User: The target is beta-galactosidase subunit beta from Streptococcus, possibly a single domain of it.

Target sequence: MIYDQLSELSNYQGLHPNLDLALEKLQEIDLTSLDLGRQDLDEDRVYLIVQENRLDKEIGPDFEVHRDYLDLHLLLEGKEIAKYGFGDREVTKIYTSETDFGLEKCERELDVVIDAEHFVIYFPGEAHRPNVHAGDGDTVKKCIVKVLVD

Starting nanobody, numbered sequentially along the chain: QVQLVESGGGLVQPGGSLRLSCAASGRFFVFFALNWVRQPPGKGLEWVSGINGFGTKTVYADSVEGRFTIIRDNDKKMVYLQMTSLKTEDTAVYYCAKDKKNKPGGSLDFDSEGQGTQVTVSS

Expert: All the structures and binding effects discussed here are computed predictions, with no measurements behind them.

User: The first trial makes F54->V + N102->D in the nanobody. How does it fare?

Expert: It scores below the starting design. The pair trades an aromatic ring for a small branched side chain and a neutral amide for a negative charge. Neither design settles into a reliable position on the target, so contacts cannot explain the difference. The starting design remains the incumbent, the best so far and the base for further replacements.

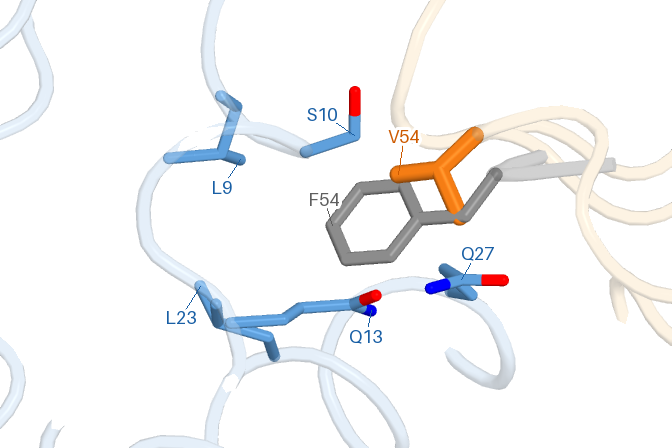
Binder F54->V, with the old side chain in gray, the new one in orange and target L9, S10, Q13, L23 and Q27 in blue. Throughout, dashed lines are the polar contacts of just the one model drawn; a bond that most other predictions lack is treated as absent in the text.

User: What about N52->Q + N102->S?

Expert: These replacements are expected to hurt and are dropped. Both stay polar, with one side chain lengthened and the other shortened, but the nanobody's placement is still too uncertain to say what either touches.

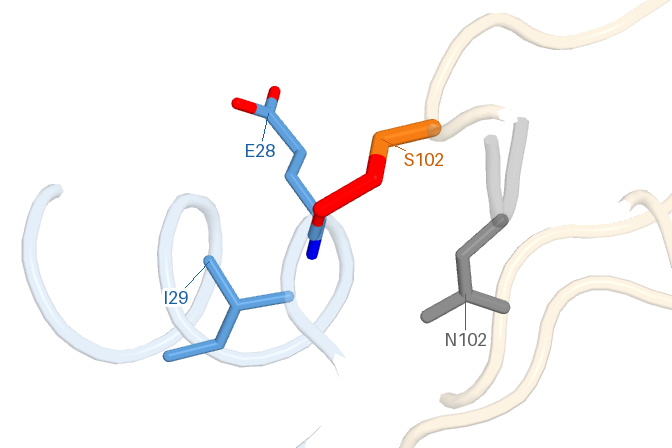
Binder N102->S near target E28 and I29, with the old binder laid onto the new pose.

User: And G53->L + K103->Q?

Expert: The pair is predicted to diminish binding, so the incumbent stays. Leucine adds bulk and restricts a backbone that glycine leaves flexible, while glutamine removes a positive charge. Without a trustworthy pose, the cause remains open.

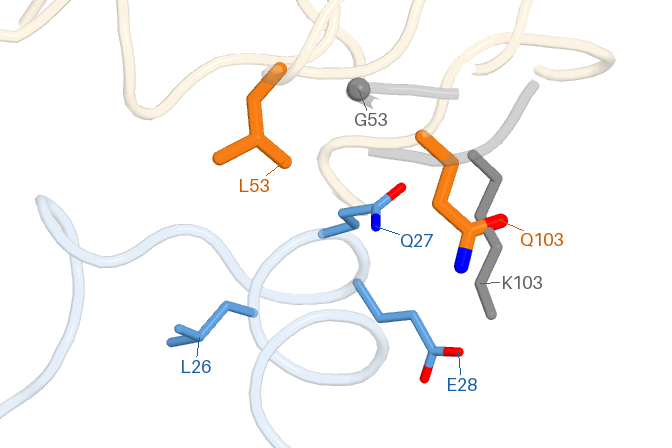
Binder G53->L + K103->Q beside target L26, Q27 and E28.

User: How does R27->K + F31->R compare?

Expert: It scores below the incumbent too. Binder position 27 keeps its positive charge, and position 31 gains one in place of a hydrophobic ring. Again there are no dependable contacts to interpret, and neither replacement is kept.

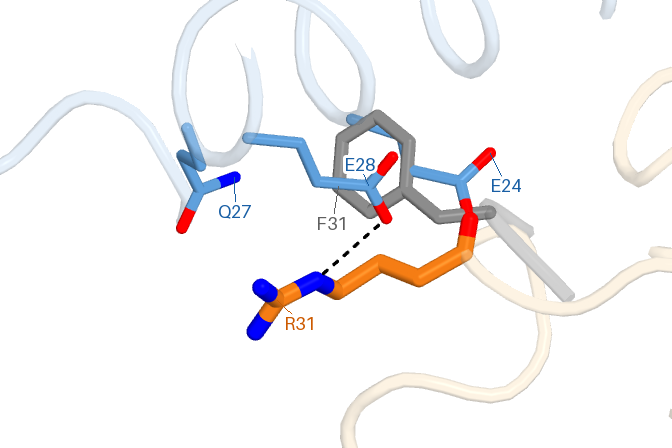
Binder F31->R near target E24, Q27 and E28, with the old binder laid onto the new pose.

User: What does F31->T do by itself?

Expert: It is expected to hurt, and the starting design stands. A small polar side chain may offer too little hydrophobic surface here, although that is an inference from chemistry alone, since neither design docks convincingly.

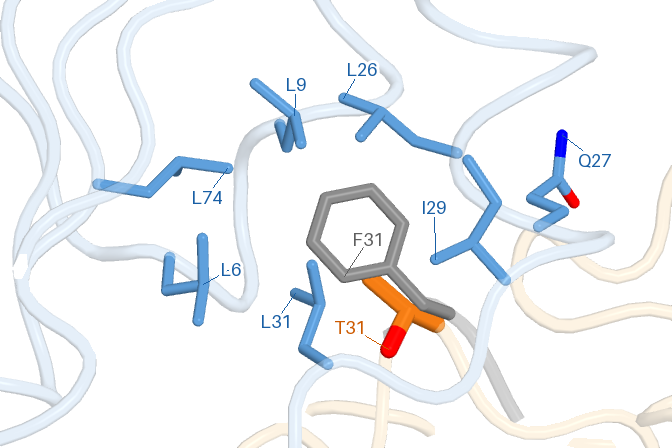
Binder F31->T among target L6, L9, L26, I29, L31 and L74.

User: What happens with F28->H?

Expert: The modelled interface improves, and this variant becomes the incumbent. The nanobody now has a credible pose, in which its H28 hydrogen-bonds to the backbone of target L75 and rests against target L76. Histidine keeps a flat ring but adds nitrogens capable of hydrogen bonding, which phenylalanine lacks. That plausibly suits a strand presenting a polar backbone beside hydrophobic side chains.

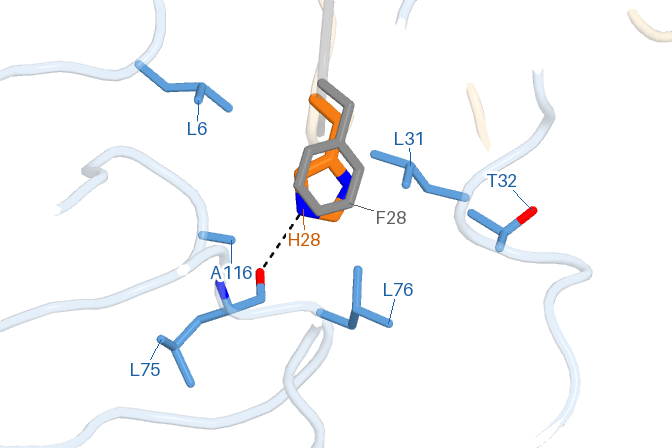
Binder F28->H with target L6, L31, T32, L75, L76 and A116.

User: With H28 in place, what comes of V30->L + F54->N?

Expert: The modelled interface deteriorates sharply. In the incumbent, binder V30 touches target L6, while binder F54 lies against target L9, S10, Q13, L23 and Q27 and hydrogen-bonds through its backbone to that same Q27. The variant has no reliable pose. A small polar asparagine probably cannot cover this mostly helical patch as the ring does, though the bulkier leucine at binder position 30 may contribute. Both replacements are discarded.

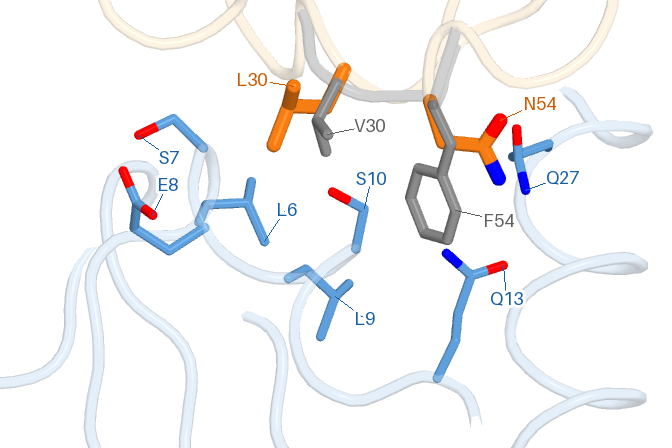
Binder V30->L + F54->N, laid onto the earlier design's pose, near target L6, S7, L9, S10, Q13 and Q27.

User: How about H28->L + G53->N?

Expert: This scores far below the incumbent and is set aside. Leucine cannot make the side-chain hydrogen bond that binder H28 offers to target L75. Binder G53 only grazes target Q27, but asparagine there could crowd the loop or change its shape. The placement becomes uncertain, and either replacement could be responsible.

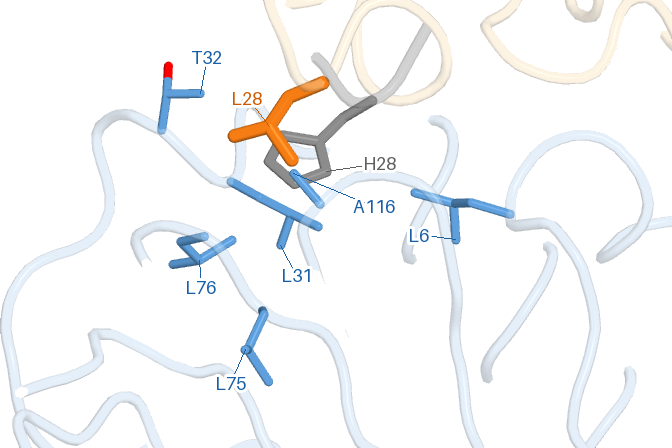
Binder H28->L beside target L6, L31, T32, L75, L76 and A116.

User: What is the prediction for V30->A + F31->L?

Expert: Together they are predicted to boost binding, and both enter the incumbent. Binder A30 still touches target L6, as valine does. The F31 ring contacts target L6, L9, L26, L31 and L74, whereas the leucine replacing it reaches only target L6 and L26.

The gain therefore does not come from broader contact at these positions. Smaller hydrophobic side chains may let the loop sit more comfortably against this leucine-rich surface, and in the new incumbent binder H28 also reaches target L6 and L31. The trial does not separate the two replacements.

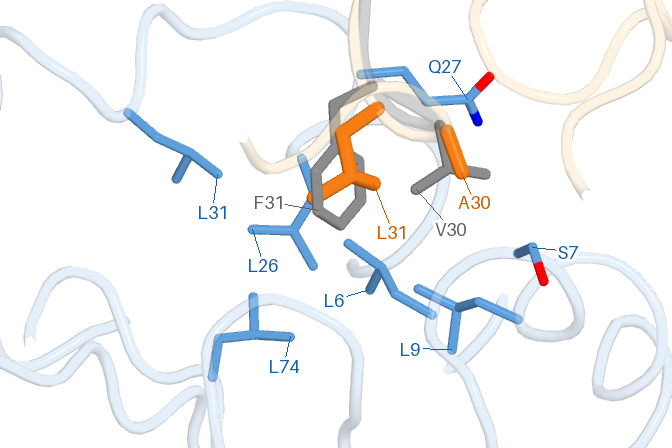
Binder V30->A + F31->L among target L6, S7, L9, L26, L31 and L74.

User: Where does R27->Y + F54->N land?

Expert: Far below the incumbent, which is retained. Before the change, binder R27 hydrogen-bonds to the backbone of target L76 and leans on target A116, while binder F54 covers the patch around target L9 and L23. Afterwards no dependable pose remains. Both variants carrying F54->N fail in this way, which casts suspicion on it, but each has a second replacement that could also matter.

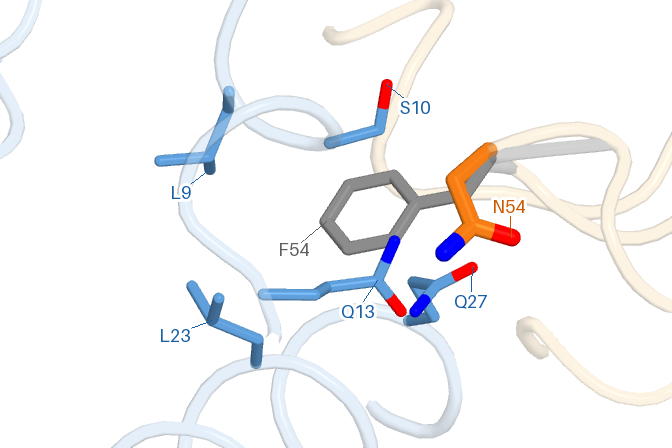
Binder F54->N, laid onto the earlier design's pose, with target L9, S10, Q13, L23 and Q27.

User: And F54->Y alone?

Expert: It is predicted to diminish binding greatly, so F54 stays. Tyrosine adds only a hydroxyl, yet the nanobody can no longer be placed with confidence. The phenylalanine ring sits among target L9, S10, Q13, L23 and Q27, and a reasonable inference is that this site lacks either the room or a hydrogen-bonding partner for a polar tip.

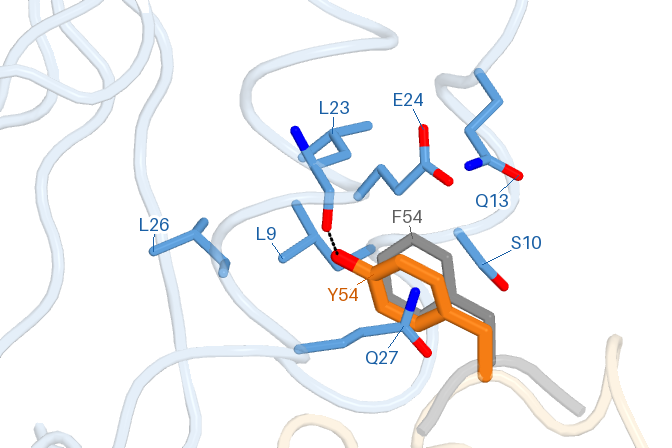
Binder F54->Y among target L9, S10, Q13, L23, E24, L26 and Q27.

User: What if H28->F + A30->V restores those two starting residues?

Expert: That is expected to hurt badly, and the incumbent keeps H28 and A30. The variant does have a pose: binder F28 touches target T32 as well as the L6, L31 and L76 that histidine reaches, and binder V30 touches target S7 as well as L6. However, the hydrogen bond to the backbone of target L75 disappears. Extra packing seems a poor exchange for that bond, in line with the earlier gain from F28->H alone, though valine's bulk may share the blame.

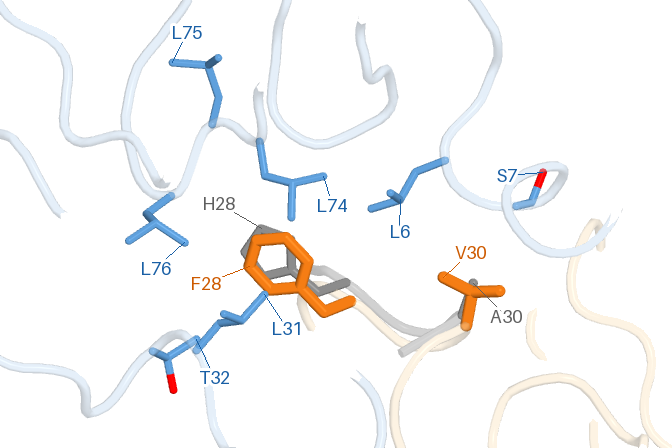
Binder H28->F + A30->V near target L6, S7, L31, T32, L75 and L76.

User: How does F54->W + K101->H turn out?

Expert: The modelled interface deteriorates severely, and the pair is rejected. Binder K101 merely brushes target E28 in the incumbent, whereas binder F54 is extensively packed. The oversized tryptophan ring is thus the likelier reason that the pose becomes unreliable, but its effect is not isolated.

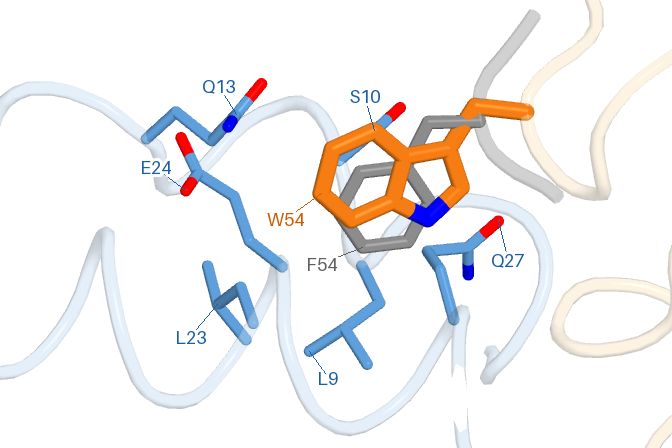
Binder F54->W beside target L9, S10, Q13, L23, E24 and Q27.

User: What about F32->L + P104->V?

Expert: This pair is expected to help, and both replacements are carried forward. Neither position makes lasting contact with the target, before or after. Elsewhere, binder K103 gains a hydrogen bond to the backbone of target E28, and binder K57 loses a salt bridge with target E24. Removing a bulky ring and a rigid proline may let the loops rearrange, but the contacts do not establish why the balance is favorable or which replacement matters.

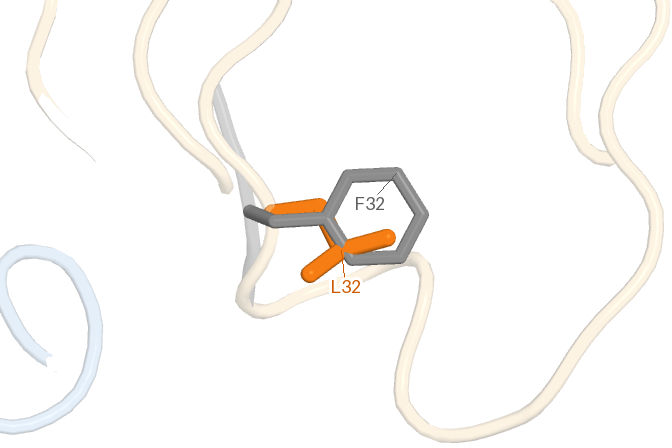
Binder F32->L, with no target residue close enough to be drawn.

User: On that incumbent, what does H28->I + F54->V do?

Expert: It is predicted to diminish binding steeply and is not adopted. Isoleucine cannot reproduce the hydrogen bond from the binder's H28 ring to target L75, and valine has much less reach than binder F54 across the patch around target L9 and L23. No convincing pose survives. Hydrophobic character alone seems insufficient at one or both positions.

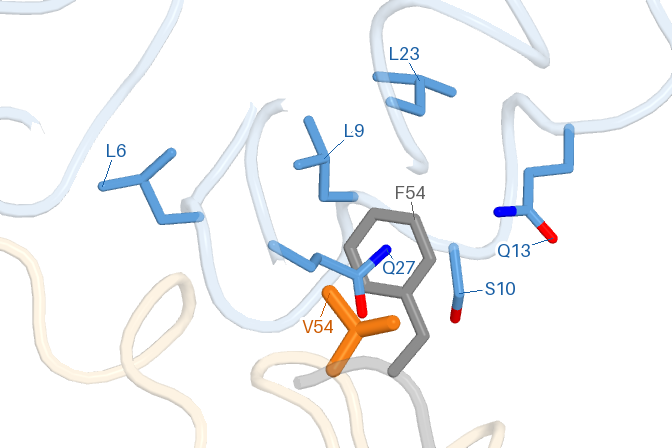
Binder F54->V near target L6, L9, S10, Q13, L23 and Q27.

User: How does F54->L fare?

Expert: It scores below the incumbent, so phenylalanine is kept. Binder L54 preserves the packing against target L9, S10 and Q27, along with its own backbone's hydrogen bond to Q27, but loses target Q13 and L23. Leucine appears to fill part of the site, enough to hold a pose. The penalty is smaller than for tyrosine, suggesting that incomplete nonpolar filling is easier to tolerate than an added hydroxyl.

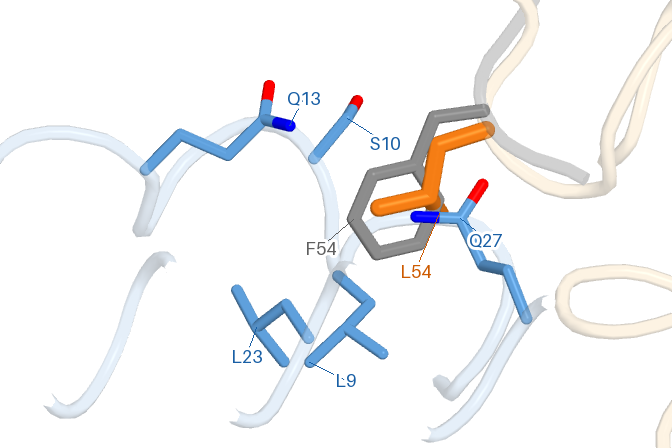
Binder F54->L among target L9, S10, Q13, L23 and Q27.

User: And K103->I?

Expert: It scores about level with the incumbent, which stays unchanged. Binder K103 hydrogen-bonds to the backbone of target E28, while isoleucine finds no consistent target contact. That bond apparently contributes little, which also makes it a doubtful explanation for the gain from F32->L + P104->V.

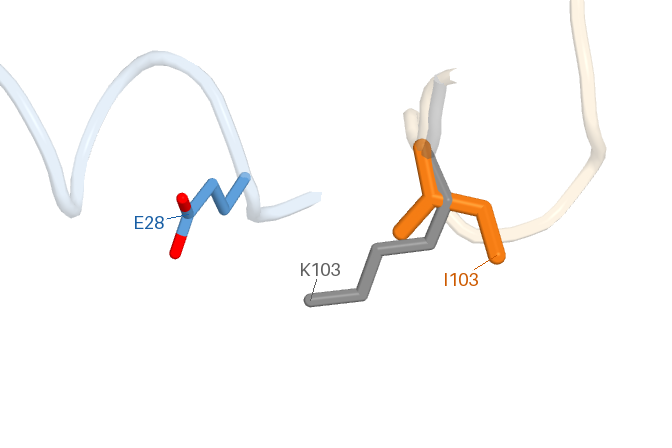
Binder K103->I beside target E28.

User: Which design comes out best overall?

Expert: The one carrying F28->H + V30->A + F31->L + F32->L + P104->V. It scores far above the starting nanobody, and its interface is predicted with moderate confidence.

Final sequence: QVQLVESGGGLVQPGGSLRLSCAASGRHFALLALNWVRQPPGKGLEWVSGINGFGTKTVYADSVEGRFTIIRDNDKKMVYLQMTSLKTEDTAVYYCAKDKKNKVGGSLDFDSEGQGTQVTVSS

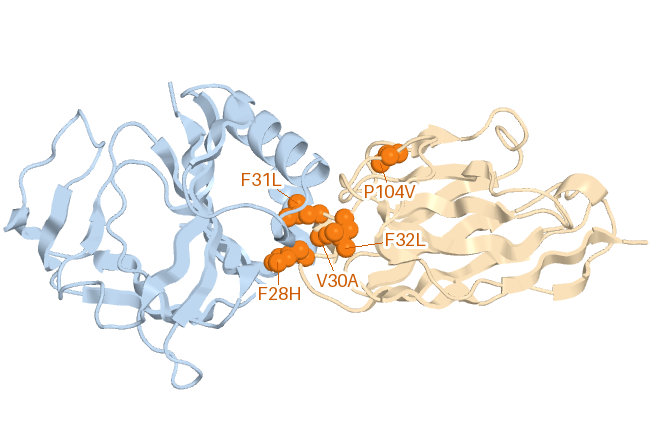
The whole final complex, with the target in pale blue, the binder in pale orange and the side chains that differ from the start as orange spheres.

User: What does this target want from a binder?

Expert: The predictions favor two main anchors. One is histidine at binder position 28, which packs against target L6, L31 and L76 while hydrogen-bonding to the backbone of target L75. The other is phenylalanine at binder position 54, a nonpolar ring spanning target L9, S10, Q13, L23 and Q27. Between them, modest hydrophobic side chains are favored as a pair: in the final model, binder A30 meets target L6 and binder L31 meets target L26. Binder L32 and V104 are also favored together, probably indirectly.

Polar contacts surround this core. Binder R27 hydrogen-bonds to the backbone of target L76, binder N52 to target Q27, and binder N102 to the backbone of target Q27 and I29. Binder K77 and K98 form salt bridges with target E117 and D30, respectively. No trial isolates these contacts, so their individual worth is uncertain, while binder position 103 tolerates losing its hydrogen bond.

The predictions argue against giving up the hydrogen-bonding ring at binder position 28 or making position 54 smaller, larger or more polar. Extra bulk at binder positions 30 and 53 also looks unfavorable, though only in combined replacements. Overall, they favor a close hydrophobic fit with a well-placed bond to the target's backbone over simply touching more residues.